# Reshaping a minibinder for a Hydrogenophilus HPF/RaiA protein

An arginine on a helix of the target holds a binder loop in two ways: it lies against an aspartate and hydrogen-bonds to its backbone. Two more arginines sit along that helix, and nearby strands offer a hydrophobic patch. The target is an HPF/RaiA family ribosome-associated protein from Hydrogenophilus, and its partner is an 88-residue minibinder.

Target sequence: MEQPKEKKGWFGLRRTKSALKRLPIEVVCSESNAPLQPEVEGRFRRLIAQVKGRVAWTRIKLLDVRDETGVLMKRCVVQMRLRHSPQVVFAVTAHSAREALAEASARLERVLARRLQQSVPVGV

Starting binder: DDLRRRIEAVVSENGALILSLAIQRLRRAAGLPPIDDVTVTEESARRFQRLLDADVMQELLGGDYASEEDLDSAVANAMIRRFRERYQ

Predicted structure:
């Protein structure tokens, strides 16, 4: 049995993880997006570093998708578990991977700024 | 049965994401501006996942999917459509 990846279809994606515990990020790129793995890790690692210890873990997926008319698009899925607030979850779909990544990182930055302001202790 | 399990896995693994997308589409249909941060609790995501009922499952089992991304999109779209039906 040499083909465990093919029988489920869901495991065609290549996964990479940071081996360093101070960077709790998981990046999953589809095969077509594998060359972008370092760019995805670098872009989101910088954002996570800015929020020091308030993020429990982050998962970024970069996928190929088709819209309802069959047009090939790129989707960046962001999922982030925060300490003491609900998870952050969204997706950005664009015509290119770099457009999707750029907008996803900008949106995550805005969301984190809002969420971290809201984590000010009660009584203010 | 393999396709059924794949469909169930898409919903169980992506329910919170799909719900956030559904909420944005409902807002757009109501003429409201999009918001960057749709708060999705684990409880609301689990409740959303139960919209994968027999009718939605039967619809999805009848489709052909060229890739895992095609399946993900079809599942998400079917779940969003069922969500909107509840809120019409």
């Amino acid at each position: 049995m040499e083909q465990p990846k093919e029988k489920k279809g869901w495991f065609g994606l290549r996964r990479t993880k940071s081996a360093l515990k101070r960077l709790p990020i998981e990046v999953v790129c589809s095969e077509s997006n594998a060359p972008l793995q370092p760019e995805v890790e670098g872009r989101f690692r910088r954002l996570i570093a800015q929020v020091k210890g308030r993020v429990a873990w982050t998962r970024i997926k970069l996928l190929d998708v088709r819209d309802e008319t069959g047009v090939l698009m790129k989707r960046c899925v962001v999922q982030m578990r925060l300490r003491h607030s609900p998870q952050v979850v969204f997706a950005v779909t664009a015509h290119s991977a770099r457009e999707a990544l750029a907008e996803a990182s900008a949106r995550l930055e805005r969301v984190l700024a809002r969420r971290l302001q809201q984590s000010v202790p009660v009584g203010v | 049965d393999d396709l059924r399990r794949r469909i169930e896995a898409v919903v169980s693994e992506n329910g919170a994401l799909i719900l956030s997308l559904a909420i944005q589409r409902l807002r757009r249909a109501a003429g409201l501006p999009p918001i960057d941060d749709v708060t999705v609790t684990e409880e609301s995501a689990r409740r959303f996942q139960r919209l994968l009922d027999a009718d939605v499952m039967q619809e999805l089992l009848g489709g052909d999917y060229a890739s895992e991304e095609d399946l993900d999109s079809a599942v998400a779209n079917a779940m969003i459509r069922r969500f909107r039906e509840r809120y019409q």

That arginine is R107. At the start, binder loop residues D36 and D37 form salt bridges with target R110 and R115, respectively. L17, on binder helix 1, rests on target V77, V89 and F90, while E69, on helix 4, meets target D64 and V65.

All structures and effects on binding here come from computation, not experiment. Each trial is compared with the parent sequence, the best design so far.

## Trial 1: N77H

Introduced into the parent sequence, N77H produces no net change in predicted binding and is not kept. Neither asparagine nor histidine at this helix 4 position keeps steady contact with the target.

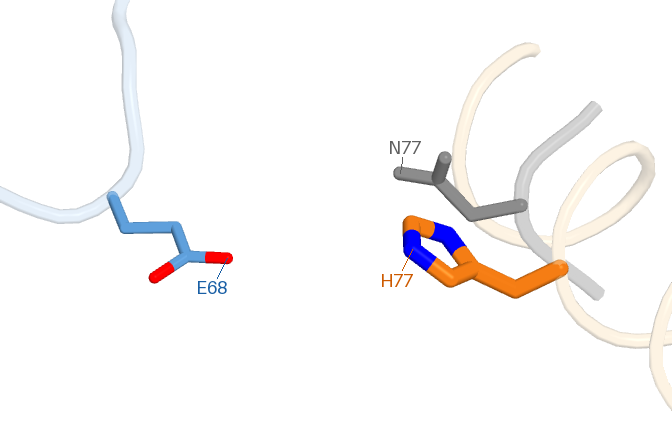
N77H near target E68, with the old side chain gray, the new one orange and target residues blue. The close-ups each come from a single predicted structure, whose polar contacts are dashed; some don't hold up in repeat predictions, and the text doesn't count them.

## Trial 2: D37T/E69D

Against the parent sequence, D37T/E69D is predicted to be far worse. No reliable binding pose emerges. Threonine removes the charge that pairs with target R115, and aspartate retains an acid near target D64, but either change could be responsible.

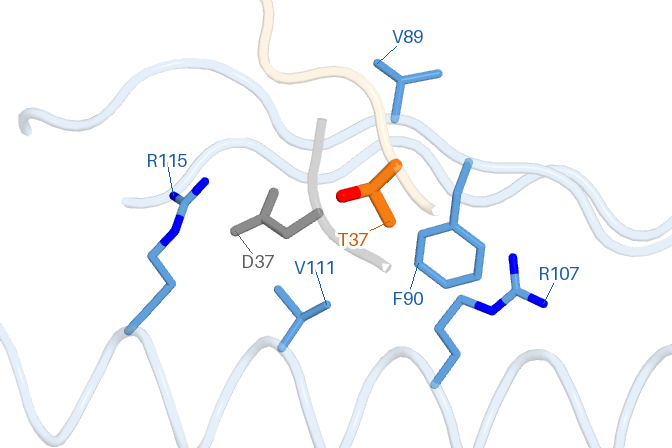
D37T with target R107, V111 and R115.

## Trial 3: D37E

The computed effect of D37E is neutral, so D37 stays. Glutamate preserves the salt bridge to target R115 and the contact with V111, suggesting that either acid serves. The pose shifts: binder R25 pairs with target E68, while binder T39 leaves target P86.

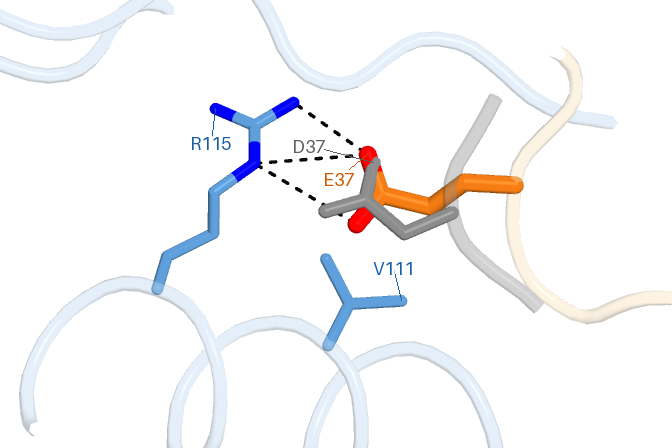
D37E with target V111 and R115.

## Trial 4: A16F/D72Y

A16F/D72Y produces a large predicted loss in binding. Binder A16 only grazes target Q87 and V89, and binder D72 has no lasting partner. The variant cannot be placed confidently, perhaps because one or both aromatic rings lack room.

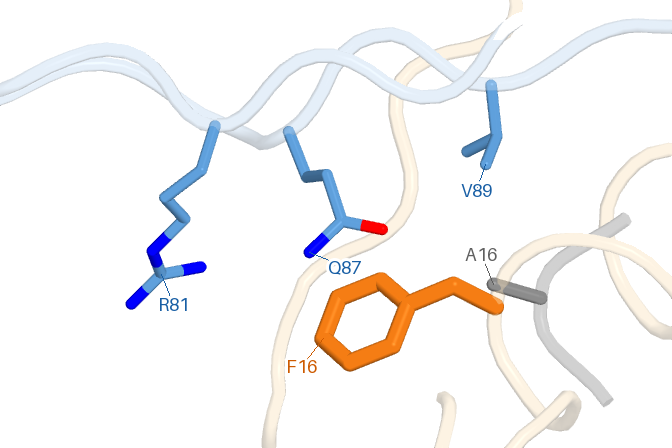
A16F with target R81, Q87 and V89.

## Trial 5: D37E/L71D

D37E/L71D is modelled as far worse than the parent sequence, with no dependable pose. Since D37E alone is tolerated, suspicion falls on L71D. This helix 4 leucine has no steady target contact, so a charge there may disturb the binder's own packing.

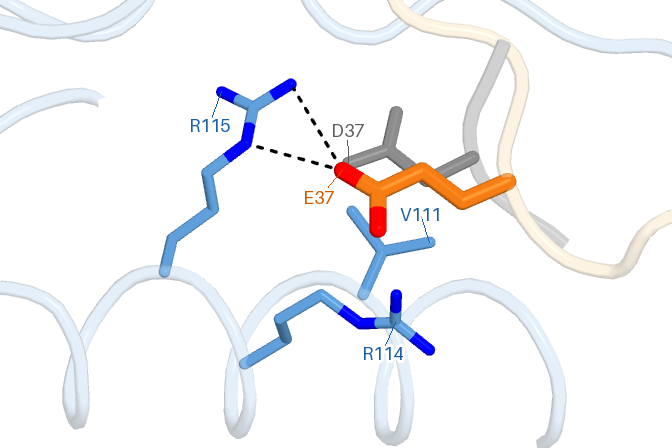
D37E with target V111, R114 and R115.

## Trial 6: E13I/N14Y

The predicted effect of E13I/N14Y is strongly unfavorable. On binder helix 1, E13 brushes target W10 and N14 brushes target K61. The more hydrophobic pair leaves the pose uncertain, which such light contacts do not explain.

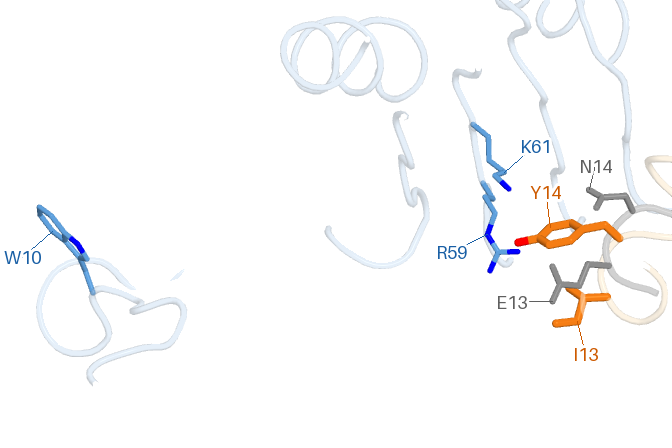
E13I and N14Y with target W10, R59 and K61.

## Trial 7: E69V

Introduced into the parent sequence, E69V produces a predicted gain in binding and is carried forward. Valine still sits against target D64 and V65, but no longer puts a negative charge beside D64. Relieving that repulsion plausibly lets helix 4 settle: binder D70 gains a salt bridge to target R66, and binder S73 hydrogen-bonds to that arginine's backbone.

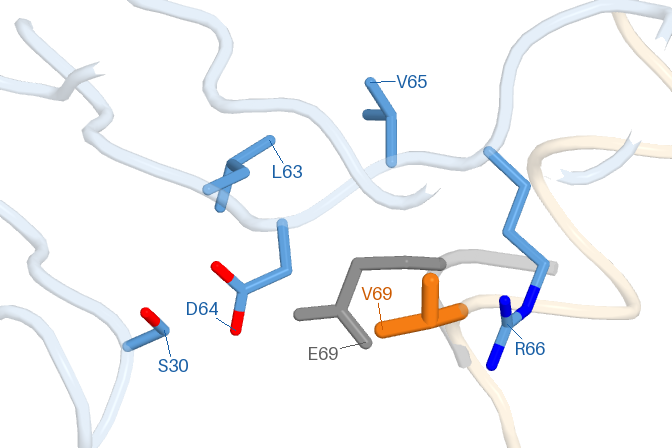
E69V with target D64, V65 and R66.

## Trial 8: L21V

Compared with the new parent sequence, L21V is predicted to bind worse. Leucine on helix 1 just reaches target R75 and A91, and the shorter valine apparently falls short. The hydrogen bond from binder S73 to target R66 also disappears.

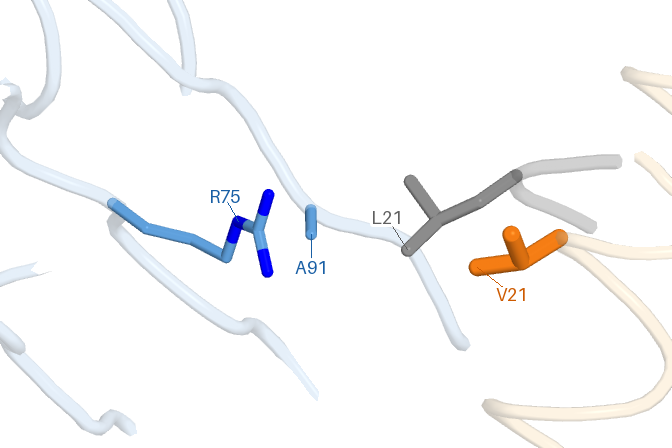
L21V with target R75 and A91.

## Trial 9: S20Y

The modelled effect of S20Y is unfavorable. Serine on helix 1 lightly touches target V89 and F90, whereas tyrosine lies against F90 and A91 and hydrogen-bonds to R107. However, binder L17 loses target F90, so the ring may win its contacts by displacing a better fit.

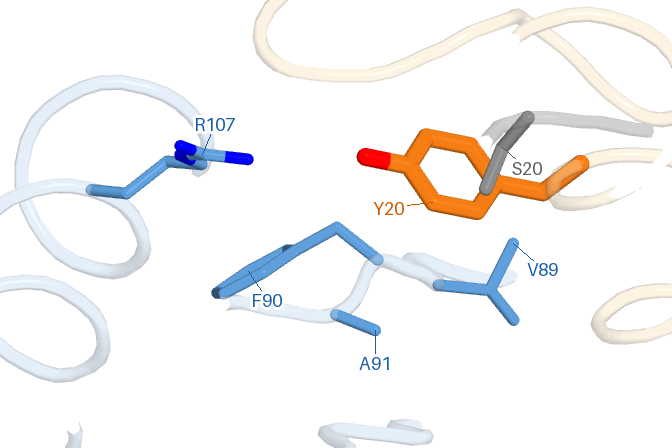
S20Y with target V89, F90, A91 and R107.

## Trial 10: I18W/N77H

I18W/N77H produces a gain in predicted binding, and both changes join the parent sequence. Binder N77 only skims target R66, D67 and E68, while histidine settles against E68. Position 18 has no steady target contact before or after. N77H was neutral in an earlier background, so the gain could reflect tryptophan acting within the binder, histidine benefiting from V69, or both.

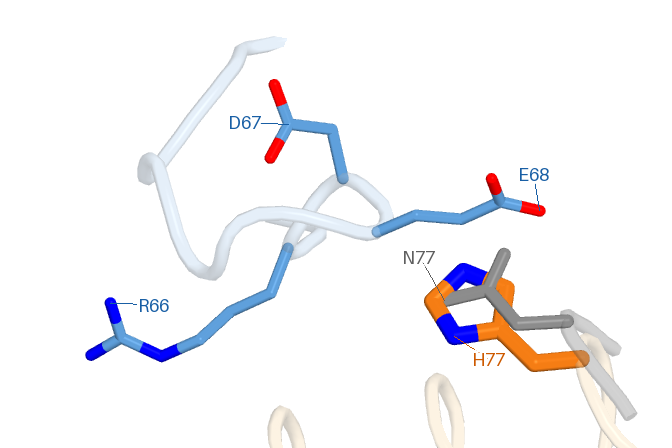
N77H with target R66, D67 and E68.

## Trial 11: S20F/E42W

Against the parent sequence, S20F/E42W is computed to be worse. Binder S20 now hydrogen-bonds to the backbone of target V89, which a phenylalanine side chain cannot do. The ring meets target F90 and A91, while binder L17 loses V89 and F90. This echoes S20Y, although E42W, without steady target contact in either form, may contribute.

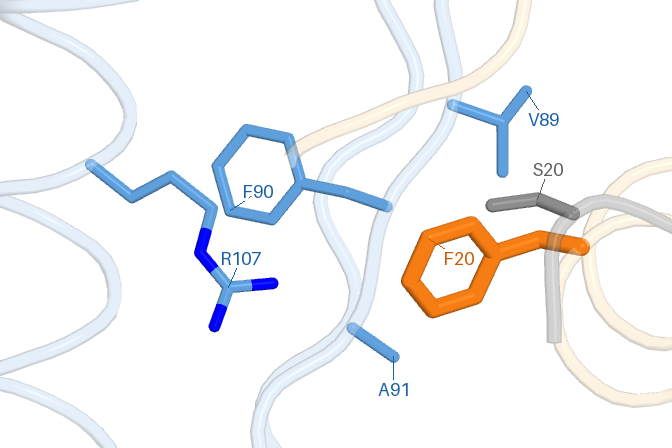
S20F with target V89, F90 and A91.

## Trial 12: T39F

The predicted effect of T39F is strongly unfavorable. Threonine in the binder loop rests on target P86. Phenylalanine instead reaches target R115 and P121 through G123, with a backbone hydrogen bond to V124. Engaging the target's tail may pull the loop out of a better arrangement.

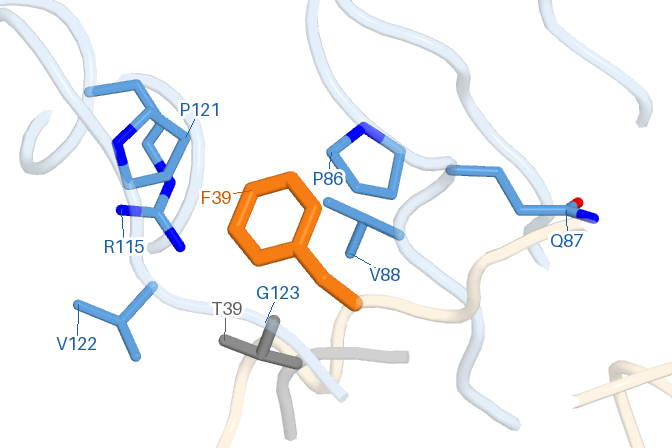
T39F with target P86, R115 and P121 through V124.

## Trial 13: V40N

Introduced into the parent sequence, V40N produces a large loss in predicted binding. This loop valine lies against target V89, and the variant has no trustworthy pose. A polar amide is probably a poor partner for that hydrophobic surface.

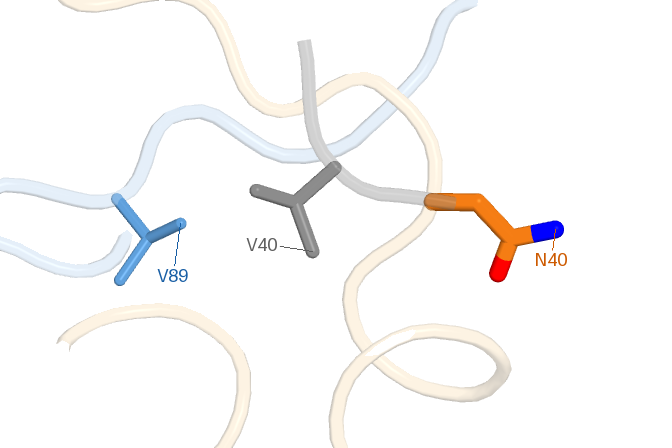
V40N laid onto the earlier pose, with target V89.

## Trial 14: R25V/T39I

R25V/T39I is predicted to be far worse than the parent sequence, and its placement is uncertain. Valine cannot reproduce the salt bridge from binder R25 to target E68, and isoleucine alters the loop residue touching target P86. Their effects cannot be separated.

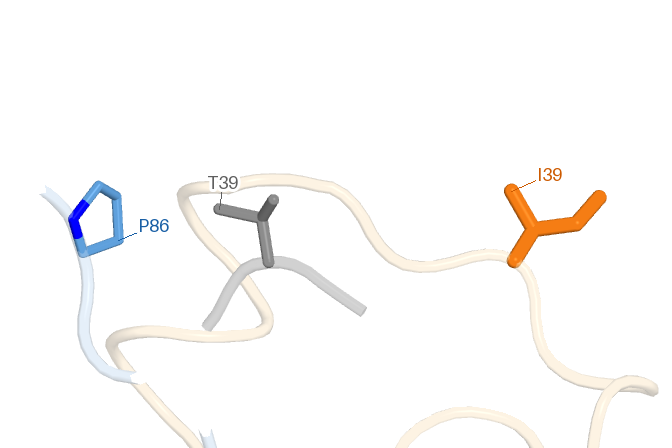
T39I laid onto the earlier pose, with target P86.

## Trial 15: E42P/A76G

The computed effect of E42P/A76G is strongly unfavorable, with no convincing pose. Neither original residue holds the target steadily in the parent sequence. Proline and glycine both tend to destabilize helices, so the damage may lie within binder helices 2 and 4.

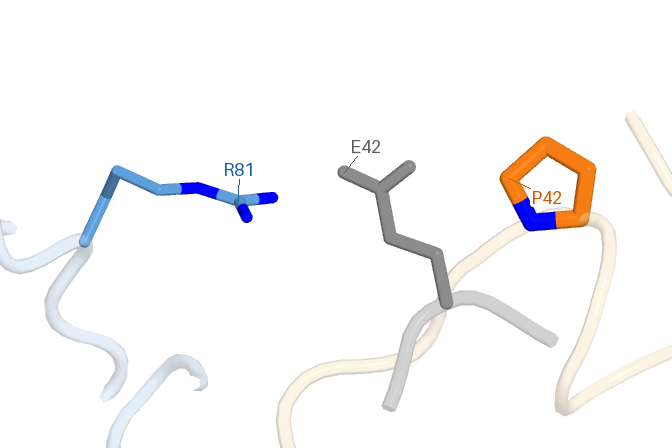
E42P laid onto the earlier pose, with target R81.

## Trial 16: L17I/V69I

L17I/V69I produces a predicted gain in binding, and both changes are kept. Binder I17 retains target V77 and V89 but releases F90, while binder I69 stays on target D64 and V65. Binder L21 now rests on target A91, and the backbone of binder I35 hydrogen-bonds to target R107.

In exchange, binder T39 and V40 lose their packing, and binder R25 approaches the similarly charged target R75. The overall fit seems to improve, though neither isoleucine can be credited alone.

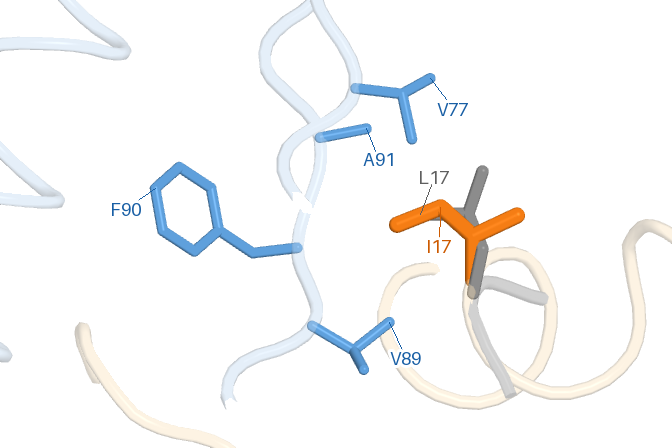
L17I with target V77, V89, F90 and A91.

## Trial 17: A16L/R28A

A16L/R28A is modelled as about equal to the parent sequence and is not adopted. Leucine turns a glancing contact into packing against target V89, which binder V40 also regains. Position 28 has no steady target partner either way. The added contacts bring no evident net benefit.

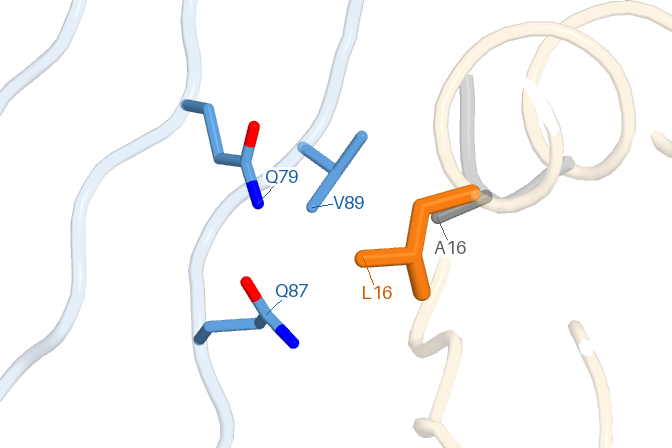
A16L with target Q79, Q87 and V89.

## Trial 18: L21E

The predicted effect of L21E is unfavorable. Leucine's packing against target A91 is lost, and glutamate only brushes target R75 without forming a salt bridge. Together with L21V, this suggests that the position needs both reach and hydrophobicity.

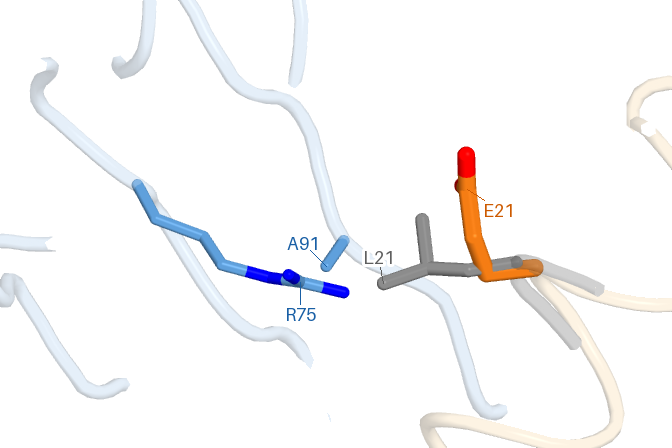
L21E with target R75 and A91.

## Trial 19: S20K

Introduced into the parent sequence, S20K produces a large predicted loss in binding and leaves the pose unresolved. A long, charged side chain replaces the serine bonded to target V89's backbone. As with the aromatic replacements, crowding is a plausible cause.

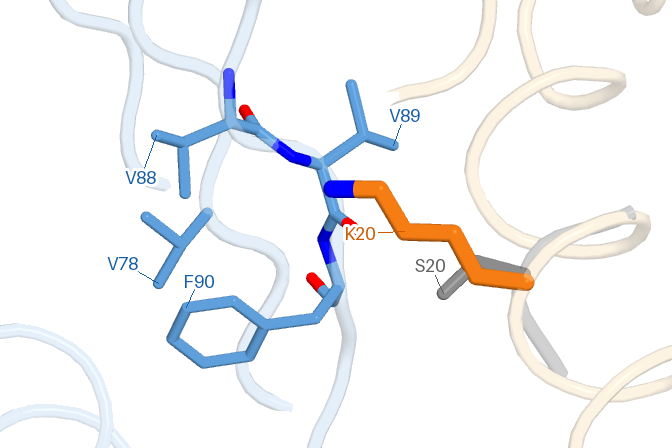
S20K laid onto the earlier pose, with target V88, V89 and F90.

## The final design

The best design comes from trial 16 and carries L17I/I18W/E69I/N77H. It is predicted to bind far better than the start, and its interface is modelled with confidence.

Final binder: DDLRRRIEAVVSENGAIWLSLAIQRLRRAAGLPPIDDVTVTEESARRFQRLLDADVMQELLGGDYASEIDLDSAVAHAMIRRFRERYQ

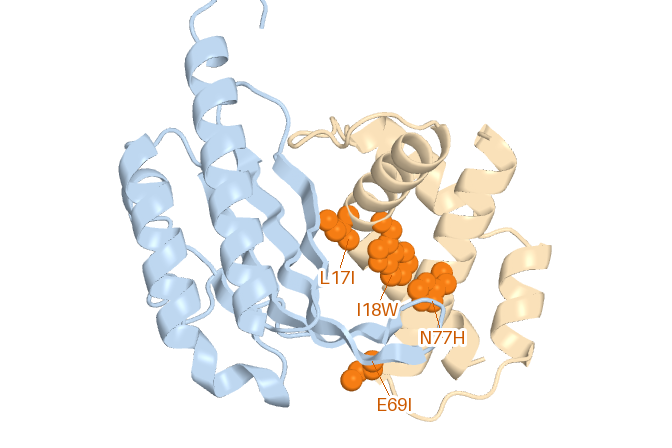
The final complex, with the target pale blue, the binder pale orange and side chains that differ from the start as orange spheres.

## What this target wants

On binder helix 1, the predictions favor aliphatic side chains: I17 against target V77 and V89, and L21 against target A91. Between them, a small serine at 20 bonds to the target backbone. Further along, binder R25 pairs with target E68.

In the binder loop, they favor acids at 36 and 37 facing target R110 and R115, with the backbone at 35 and 36 bonding to target R107.

On helix 4, they favor a branched hydrophobic residue at 69 over an acid beside target D64. Binder D70, S73 and H77 then gather around target R66, contributing a salt bridge and hydrogen bonds to its backbone.

The predictions argue against bulk at binder position 20, a shorter or acidic residue at 21, phenylalanine at 39 and asparagine at 40. They also suggest caution with changes that could weaken the binder's own helices, even where those residues have no steady contact with the target.